# Mutating an antibody Fv against cold shock-like protein CspA

The target is the cold shock-like protein CspA from a Rickettsiales endosymbiont of Stachyamoeba lipophora. Proteins of this family typically bind single-stranded nucleic acids.

Target sequence: MLQGKIKWFNYNKGYGFVQPDNGDKDVFVHISALEKAGINVNDGDLVSYELSTQKGRTSAVNLKKLD

Starting antibody Fv: VH: QVQLQESGPGLVKPSETLSLTCTVSGGSSSDDIIEWGWIRQPPGKGLEWIGSIVHGRPPLYNPSLKSRVTISVDTSKNQFSLKMNSMTAADTAVYYCARILISLDSDGVYMPKEGFDYWGQGTLVTVSS VL: QSALTQPPSVSGAPGQRVAISCTGSSANIGAGNYVHWYQQLPRTAPKLLIYGNSKRPSGVPDRFSGSQSGTSASLVITGLQPEDEADYFCQSLDNSTRGYVFGTGTKVTVL

Backbone model:
Amino acid sequence: MLQGKIKWFNYNKGYGFVQPDNGDKDVFVHISALEKAGINVNDGDLVSYELSTQKGRTSAVNLKKLD
Amino acid sequence: QVQLQESGPGLVKPSETLSLTCTVSGGSSSDDIIEWGWIRQPPGKGLEWIGSIVHGRPPLYNPSLKSRVTISVDTSKNQFSLKMNSMTAADTAVYYCARILISLDSDGVYMPKEGFDYWGQGTLVTVSS
Amino acid sequence: QSALTQPPSVSGAPGQRVAISCTGSSANIGAGNYVHWYQQLPRTAPKLLIYGNSKRPSGVPDRFSGSQSGTSASLVITGLQPEDEADYFCQSLDNSTRGYVFGTGTKVTVL
């Protein structure tokens, strides 16, 4: 489980980015990952997540909001 | 290579509705996320973002124009459109359609370009009685 | 802030270096949002010149470079050439509006 914060998420665009706690590059989040997790997020929310790489493209999945 | 072409009337009467269409030819890979936008430039002046849309998502609009603007997509024709109500002389401008692309960098990380990488040639719309 | 601030004009002789500033706010450039630059030759559409603060698209000469610090960004043209005479605009995402903001534009004149 990785941890970071929602850098921004735009529901009109259907995507956003997580800023990892470890200082790695920002990680793309598609709205479908939020839908599957059953959560809504605001900019700055703390989250746990996993990385999924499909065809060399990395995104955040299995997101959970943290306190 | 992506190509964009604006079409629509060059003259609109005051208080009438502007209707423009952007036809898209060529394409990026299906793995890219694409946003289609409208920008205008009054003669001799700067650029103003009007609004944009990711297919299947609600449009985004410049708050100063939001009450007058509608953006829509017709995927069967590879087109997206702009309607702007209640036109005035202040709306006289060159209107551009353009693409915003998110693509991978060399390390396989999505980078939001959030910039306009392809532009149409522009179409002058004059608002005059 | 409804626009990013740029100087109205800069000039230089062929071969010289010119710099164009782009000043934003904590809601856009200062929020860590990327800055992009466009070149607009007379009577043409803008063309993407620099993206992601400092990256050049294919076909853009390396005499064009970009940087960002704090709430500001800069475009530098070294080895200035007559064909560089154009208008230059910066652009970023503005978090307060969730929309795109352009700079006021800078005319580069080659003497």
């Amino acid at each position: 489980m990785l941890q970071g914060k929602i850098k921004w998420f735009n529901y009109n665009k259907g995507y956003g980015f997580v800023q990892p706690d470890n200082g790695d590059k920002d990680v793309f989040v598609h709205i479908s990952a939020l839908e599957k997790a059953g959560i809504n997020v605001n900019d700055g929310d703390l989250v746990s997540y996993e990385l999924s790489t499909q065809k060399g493209r990395t995104s955040a999945v299995n997101l959970k909001k943290l306190d | 290579q992506v190509q964009l072409q604006e079409s629509g009337p060059g003259l609109v009467k005051p208080s009438e509705t502007l209707s423009l269409t952007c036809t898209v030819s060529g394409g990026s890979s299906s793995d890219d996320i694409i946003e289609w936008g409208w920008i205008r430039q009054p003669p001799g002046k700067g650029l103003e973002w009007i609004g944009s849309i990711v297919h299947g998502r609600p449009p985004l609009y410049n708050p100063s124009l939001k009450s007058r603007v509608t953006i829509s997509v017709d995927t069967s024709k590879n087109q997206f459109s702009l309607k702007m109500n209640s036109m005035t002389a202040a709306d006289t401008a060159v209107y551009y359609c353009a693409r915003i692309l998110i693509s991978l960098d060399s390390d396989g990380v999505y980078m939001p370009k959030e910039g306009f990488d392809y532009w149409g040639q522009g179409t002058l719309v004059t608002v005059s009685s | 802030q409804s626009a990013l601030t740029q100087p109205p004009s800069v000039s230089g002789a062929p071969g010289q270096r010119v710099a164009i500033s782009c000043t934003g706010s904590s809601a856009n450039i200062g929020a860590g949002n990327y800055v992009h630059w466009y070149q607009q030759l007379p009577r043409t559409a803008p063309k993407l010149l620099i993206y992601g603060n400092s990256k050049r698209p294919s076909g853009v000469p390396d005499r064009f470079s970009g940087s960002q610090s704090g709430t500001s960004a800069s475009l530098v043209i070294t080895g200035l050439q007559p064909e560089d005479e154009a208008d230059y605009f910066c652009q970023s995402l503005d978090n307060s509006t969730r929309g795109y903001v352009f700079g006021t534009g800078t005319k580069v004149t080659v003497l």

The site, formed by strands and loops, combines the target's aromatic F17, F28 and Y15 with the basic K13, K25 and R57, the acidic D43 and a loop carrying N12. Residues are numbered sequentially along each chain, and the antibody's are marked VH or VL. All structures and changes in binding here are predicted, not measured. Each round is compared with the reference, the best design up to that point.

## Round 1: VH D to G at position 31

What is this mutation predicted to do to binding?

Result: Nothing notable; binding holds steady, and the reference stays. VH D31 in CDR-H1 lies against the target's R57 and forms a salt bridge with it, whereas glycine only grazes that arginine. The charge pair appears to contribute little, perhaps because water competes for both partners.

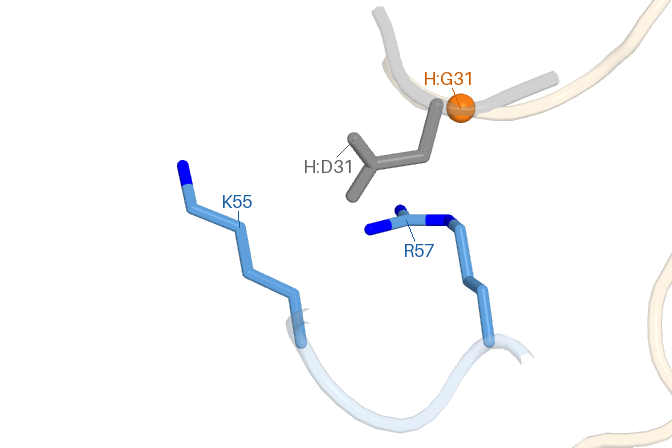
VH D to G at position 31 near the target's K55 and R57, with the old side chain gray, the new one orange and target residues blue. These views use one predicted model apiece and draw its polar contacts as dashes; the description keeps to bonds found in a majority of the models.

## Round 2: VH D to S at position 105 and E to R at position 114

Would swapping the reference for this variant improve predicted binding?

Result: No, it is a setback, and both mutations are dropped. In CDR-H3, VH D105 pairs with the target's K25, while VH E114 pairs with K13 and hydrogen-bonds to Y15. The variant cannot be placed reliably on the target. Removing an acid beside one lysine and putting a positive charge beside another could each be responsible.

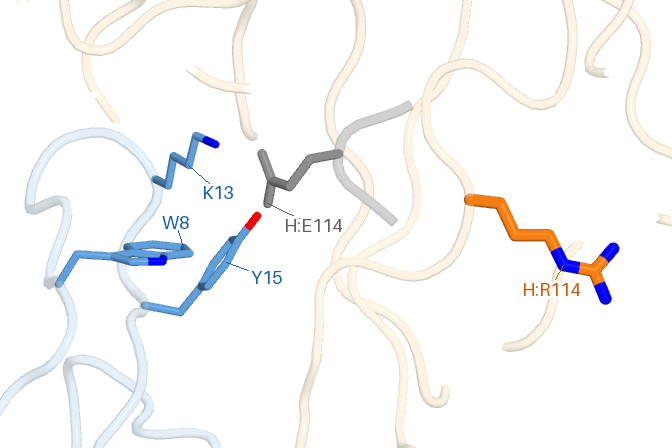
VH E to R at position 114, overlaid on the reference pose, with the target's W8, K13 and Y15.

## Round 3: VH V to L at position 54 and G to N at position 108

Is predicted binding worse or better with these mutations?

Result: Worse, so neither is kept. VH V54 in CDR-H2 rests against the target's K13, and VH G108 in CDR-H3 brushes G56, R57 and T58. No dependable pose emerges for the variant. Both replacements are larger, so crowding is plausible at either position.

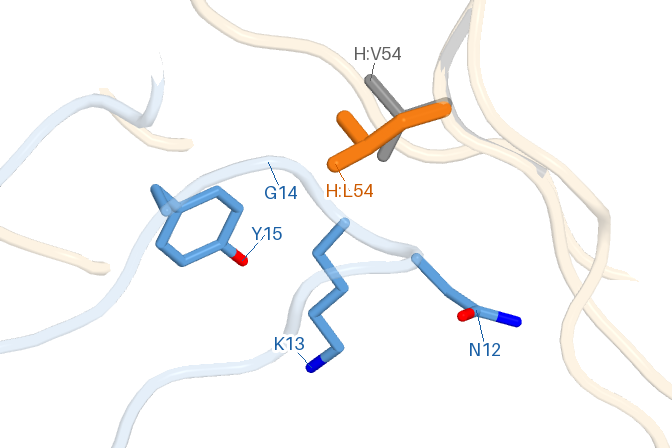
VH V to L at position 54, superimposed on the reference pose, with the target's N12, K13, G14 and Y15.

## Round 4: VH I to M at position 33 and P to N at position 112

What is the predicted consequence for binding?

Result: Decline. VH I33 in CDR-H1 sits against the target's Y15 and F28, and VH P112 in CDR-H3 against F17. The variant's placement is uncertain, and it is discarded. Flexible methionine and polar asparagine may suit these rings less well than compact nonpolar residues, though their effects cannot be separated.

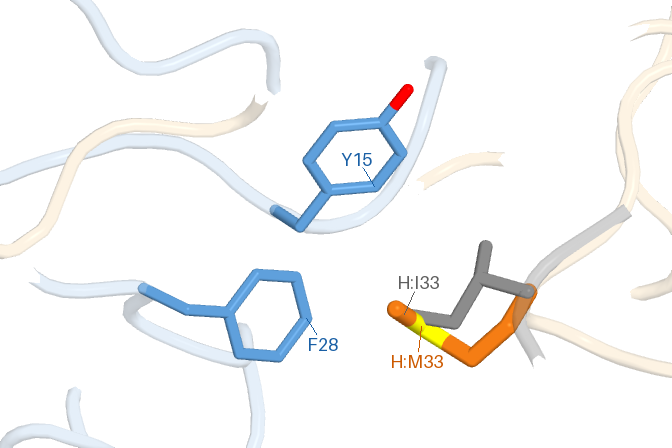
VH I to M at position 33, overlaid on the reference pose, with the target's Y15 and F28.

## Round 5: VH D to H at position 32

Does this mutation improve predicted binding?

Result: No, it makes binding worse and is not kept. VH D32 in CDR-H1 has only glancing contact with the target's R57, and the histidine variant gives no trustworthy pose. So small a contact explains little, but aspartate may attract the arginine or support the loop's shape.

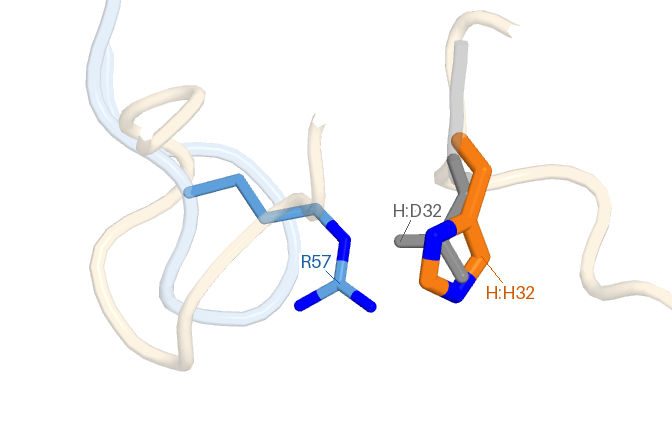
VH D to H at position 32, laid onto the reference pose, with the target's R57.

## Round 6: VH V to H at position 109 and VL K to N at position 55

What are these mutations predicted to do to binding?

Result: They strengthen it, and the variant becomes the reference. VH V109 in CDR-H3 contacts the target's K25; histidine keeps that contact and also reaches T58. VL position 55 in CDR-L2 has no lasting target contact as either residue. The broader, polar histidine may fit this spot better, but removing a lysine could also help against a basic site.

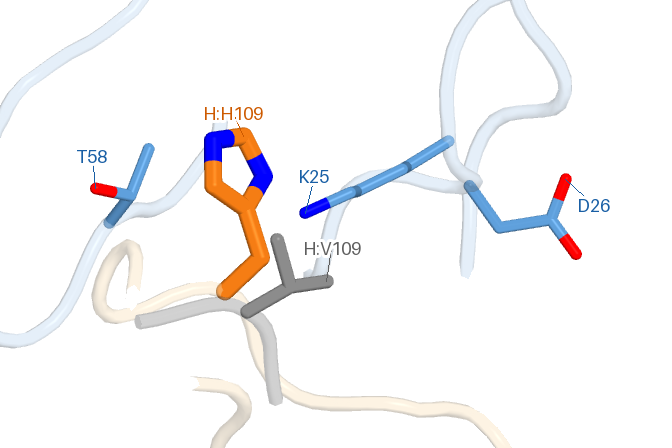
VH V to H at position 109, with the target's K25, D26 and T58.

## Round 7: VH G to L at position 108 and P to Y at position 112

Would replacing the reference with this variant improve predicted binding?

Result: No, it is a large setback, and the reference stands. VH G108 now makes a backbone-to-backbone hydrogen bond with the target's T58, while VH P112 rests on F17. The variant finds no reliable pose. Glycine and proline probably shape CDR-H3 for a close approach that bulky side chains obstruct, although neither mutation is tested alone.

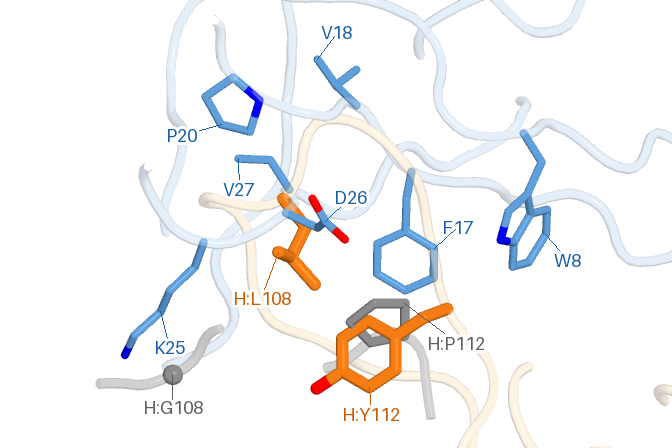
VH G to L at position 108 and P to Y at position 112, overlaid on the reference pose, with target residues including W8, F17, K25 and D26.

## Round 8: VH P to L at position 58

Is binding predicted to be worse or better with this mutation?

Result: Much better, making this the new reference. VH P58 in CDR-H2 lies against the target's N12. Leucine keeps that contact and adds a hydrogen bond between the two backbones, while VH E114 loses its contact with the target's W8. Proline lacks a backbone NH and restricts the chain, so replacing it probably allows the loops to pair.

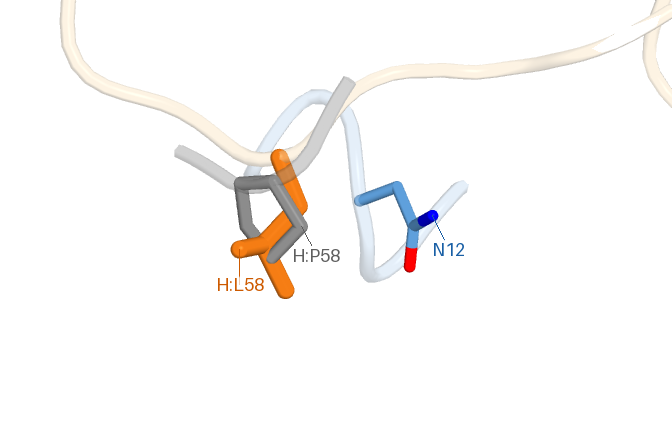
VH P to L at position 58, beside the target's N12.

## Round 9: VL G to P at position 32 and Y to M at position 100

What verdict describes the predicted effect on binding?

Result: Decline. VL G32 in CDR-L1 hydrogen-bonds through its backbone to the target's K7; proline instead presses against K7 and W8. VL Y100 in CDR-L3 hydrogen-bonds to the target's K13, while methionine makes no stable contact.

VL Y34 gains a hydrogen bond to K7, but VL R98 loses its bond to the target's F9 backbone. VH L60 and VL L93 also separate from the target's N10 and W8, respectively. The lost interactions seem to outweigh the new ones, and both mutations are dropped.

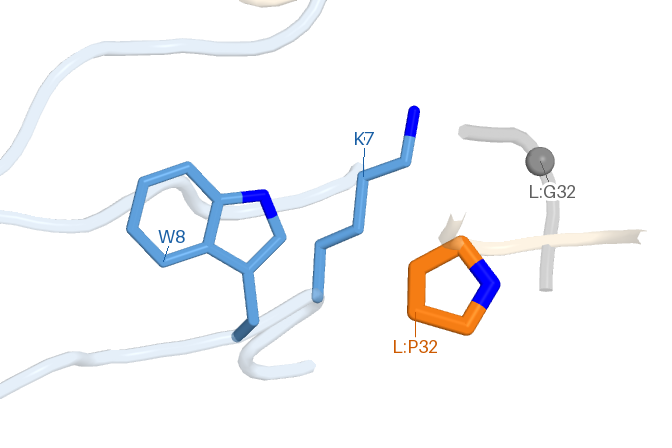
VL G to P at position 32, with the target's K7 and W8.

## Round 10: VH Y to F at position 110

Does this mutation improve binding in the prediction?

Result: No, it weakens binding, so tyrosine stays. Both rings at this CDR-H3 position lie against the target's F17, F28 and R57. The contacts therefore do not explain the loss, although the comparison suggests that the hydroxyl matters.

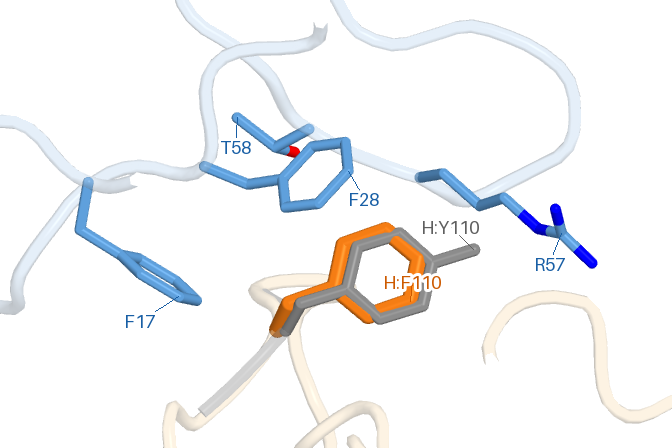
VH Y to F at position 110, with the target's F17, F28, R57 and T58.

## Round 11: VL A to Y at position 31

What is this mutation expected to do to binding?

Result: It strengthens binding and joins the reference. VL A31 in CDR-L1 hardly reaches the target's K7. Tyrosine lies against that lysine and hydrogen-bonds to its backbone. A ring with a polar tip plausibly suits both the lysine's hydrocarbon stem and the exposed main chain.

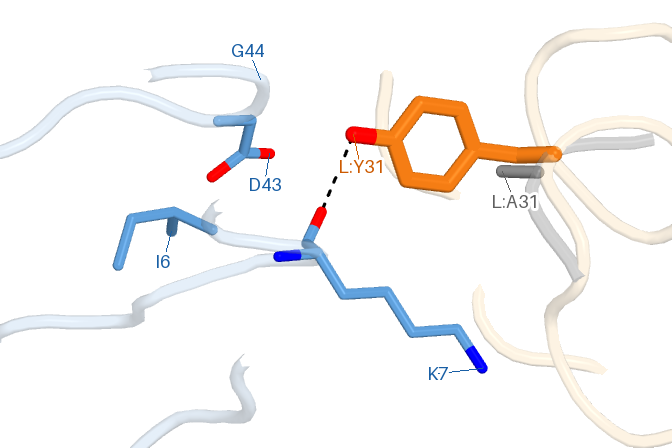
VL A to Y at position 31, with the target's I6, K7, D43 and G44.

## Round 12: VH Y to D at position 110

Would exchanging the reference for this variant improve predicted binding?

Result: No, it is a major setback, and tyrosine is retained. VH Y110 spans the target's F17, F28 and R57, whereas the aspartate variant has no credible pose. An acid might seem suited to the arginine, but it probably leaves the phenylalanines uncovered and brings charge into a nonpolar patch.

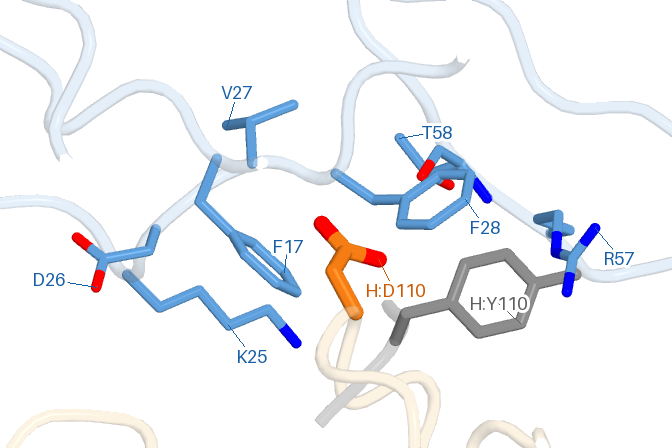
VH Y to D at position 110, among target residues including F17, F28 and R57.

## Round 13: VL Y to F at position 31

Is modelled binding worse or better with this mutation?

Result: Worse, and the reference is unchanged. Phenylalanine still lies against the target's K7 but loses the hydrogen bond that VL Y31 makes to its backbone. Since only the hydroxyl is removed, that bond likely supplies part of the benefit in round 11.

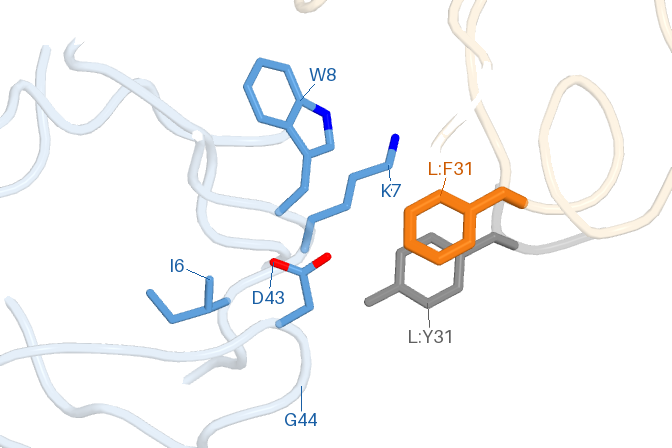
VL Y to F at position 31, with the target's I6, K7, W8, D43 and G44.

## Round 14: VH I to M at position 33 and L to Q at position 58

How is binding predicted to respond?

Result: Decline, and a steep one, so neither mutation is kept. Methionine retains VH I33's contact with the target's F28 but loses Y15. Glutamine still touches the target's N12 but lacks VH L58's backbone hydrogen bond, and VH R57 also loses its bond to the N12 backbone.

Glutamine has a backbone NH too, so that group alone does not guarantee pairing. Methionine at VH 33 appears in round 4 as well, which raises suspicion without isolating it.

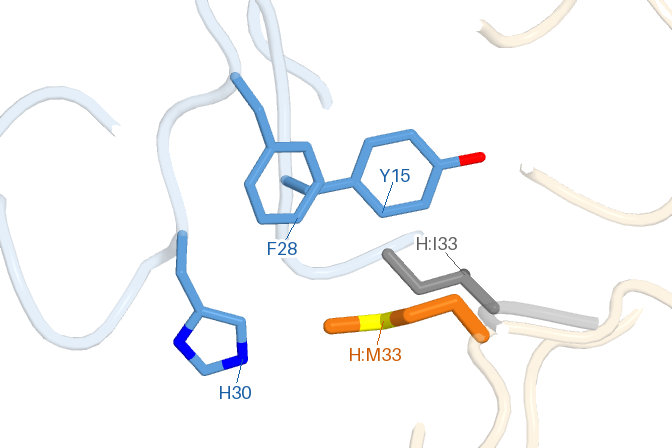
VH I to M at position 33, with the target's Y15, F28 and H30.

## Round 15: VH L to I at position 60 and G to Y at position 115

Do these mutations improve predicted binding?

Result: Yes, and both enter the reference. Isoleucine in CDR-H2 touches the target's N12 and K13 just as leucine does, and position 115 in CDR-H3 makes no persistent target contact before or after.

Elsewhere, VH I102 gains contact with the target's F17, and VH P112 with D26. VH D31 loses its packing against the target's R57, VH H109 leaves K25, and VH E35 loses its salt bridge to K13. The loops may be settling into a better fit, but neither mutation can be credited individually.

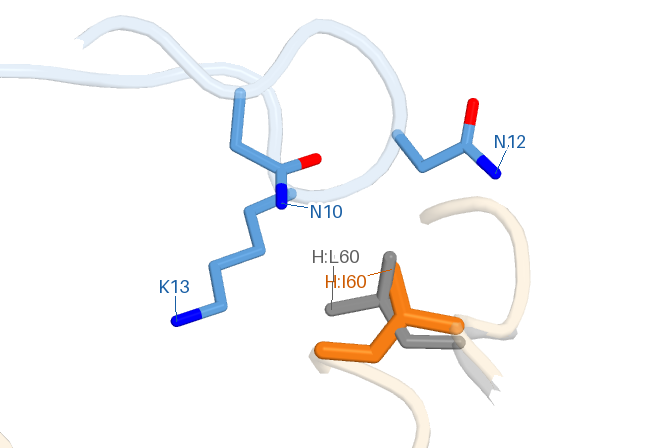
VH L to I at position 60, with the target's N10, N12 and K13.

## Round 16: VH P to L at position 59 and VL R to L at position 98

What do these mutations do to predicted binding?

Result: They weaken it greatly and are discarded. VH P59 in CDR-H2 hydrogen-bonds through its backbone to the target's N12, which leucine only skims. VL R98 in CDR-L3 bonds to the target's F9 backbone and pairs with D43; leucine can do neither with its side chain and merely brushes W8, N10 and K13.

VH R57 also loses its bonds to the target's Y11 and N12 backbone and its contact with K13. Either mutation could be destabilizing this polar network.

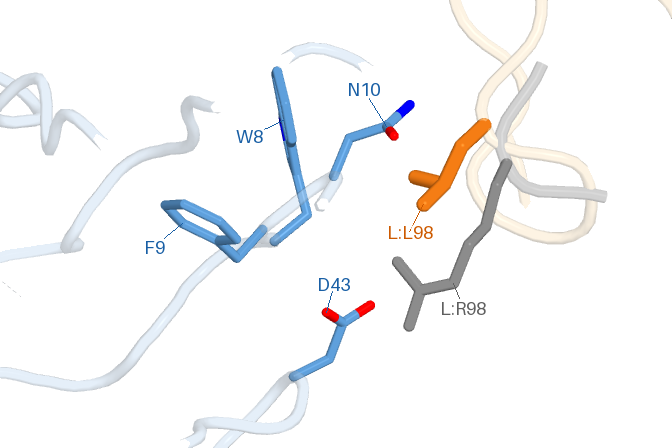
VL R to L at position 98, with the target's W8, F9, N10 and D43.

## Round 17: VH L to S at position 58

Would swapping the reference for this variant improve expected binding?

Result: No, it is a lateral change, so leucine stays. Serine preserves both the contact and the backbone hydrogen bond with the target's N12, although VH R57 and VL R98 lose their bonds to the target's N12 and F9 backbones, respectively. This suggests that the gain in round 8 owes more to backbone pairing than to leucine's bulk.

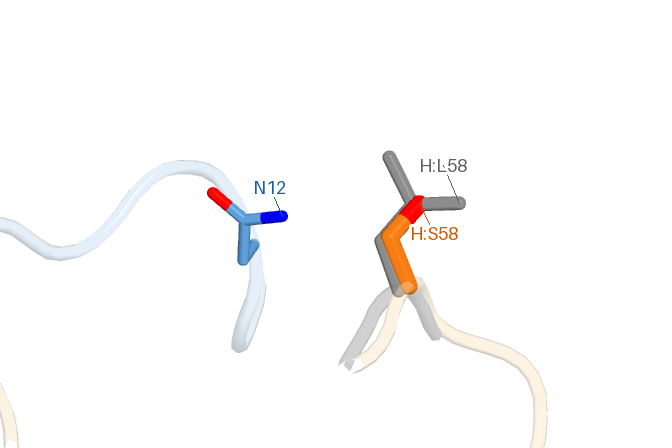
VH L to S at position 58, beside the target's N12.

## The final design and what the target wants

The best design comes from round 15. It carries VH L58, I60, H109 and Y115 with VL Y31 and N55, has a confidently modelled interface, and is predicted to bind far better than the starting antibody.

Final sequence: VH: QVQLQESGPGLVKPSETLSLTCTVSGGSSSDDIIEWGWIRQPPGKGLEWIGSIVHGRLPIYNPSLKSRVTISVDTSKNQFSLKMNSMTAADTAVYYCARILISLDSDGHYMPKEYFDYWGQGTLVTVSS VL: QSALTQPPSVSGAPGQRVAISCTGSSANIGYGNYVHWYQQLPRTAPKLLIYGNSNRPSGVPDRFSGSQSGTSASLVITGLQPEDEADYFCQSLDNSTRGYVFGTGTKVTVL

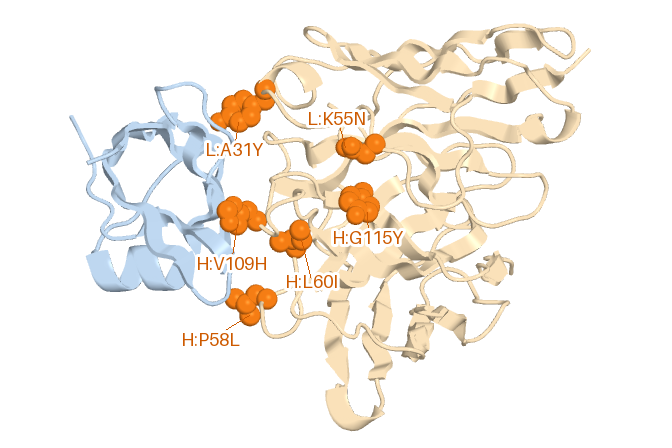
The final complex, with the target pale blue, the antibody pale orange and side chains that differ from the start shown as orange spheres.

The predictions favor backbone pairing between CDR-H2 and the target's N12 loop. Leucine or serine at VH 58 supports it, flanked by VH R57 and P59. The target's aromatic patch favors tyrosine at VH 110, with compact nonpolar neighbors at VH I33, I102 and P112. Its K7 favors tyrosine at VL 31, whose hydroxyl can reach the backbone.

Around this core, the preferred design sets VH D32 against the target's R57, VH D105 and D107 against K25, VH E114 and VL Y100 against K13, VL R98 against D43, and VH H109 against T58. Several of these are changed only in pairs or not at all, so their individual value is uncertain. The starting salt bridge from VH D31 appears dispensable.

The predictions argue against proline at VH 58, histidine at VH 32, aspartate at VH 110, and removing the hydroxyl from VH Y110 or VL Y31. With less certainty, they also discourage methionine at VH 33, larger residues at VH 108 and 112, and mutations that break the charge pairs of CDR-H3 and CDR-L3.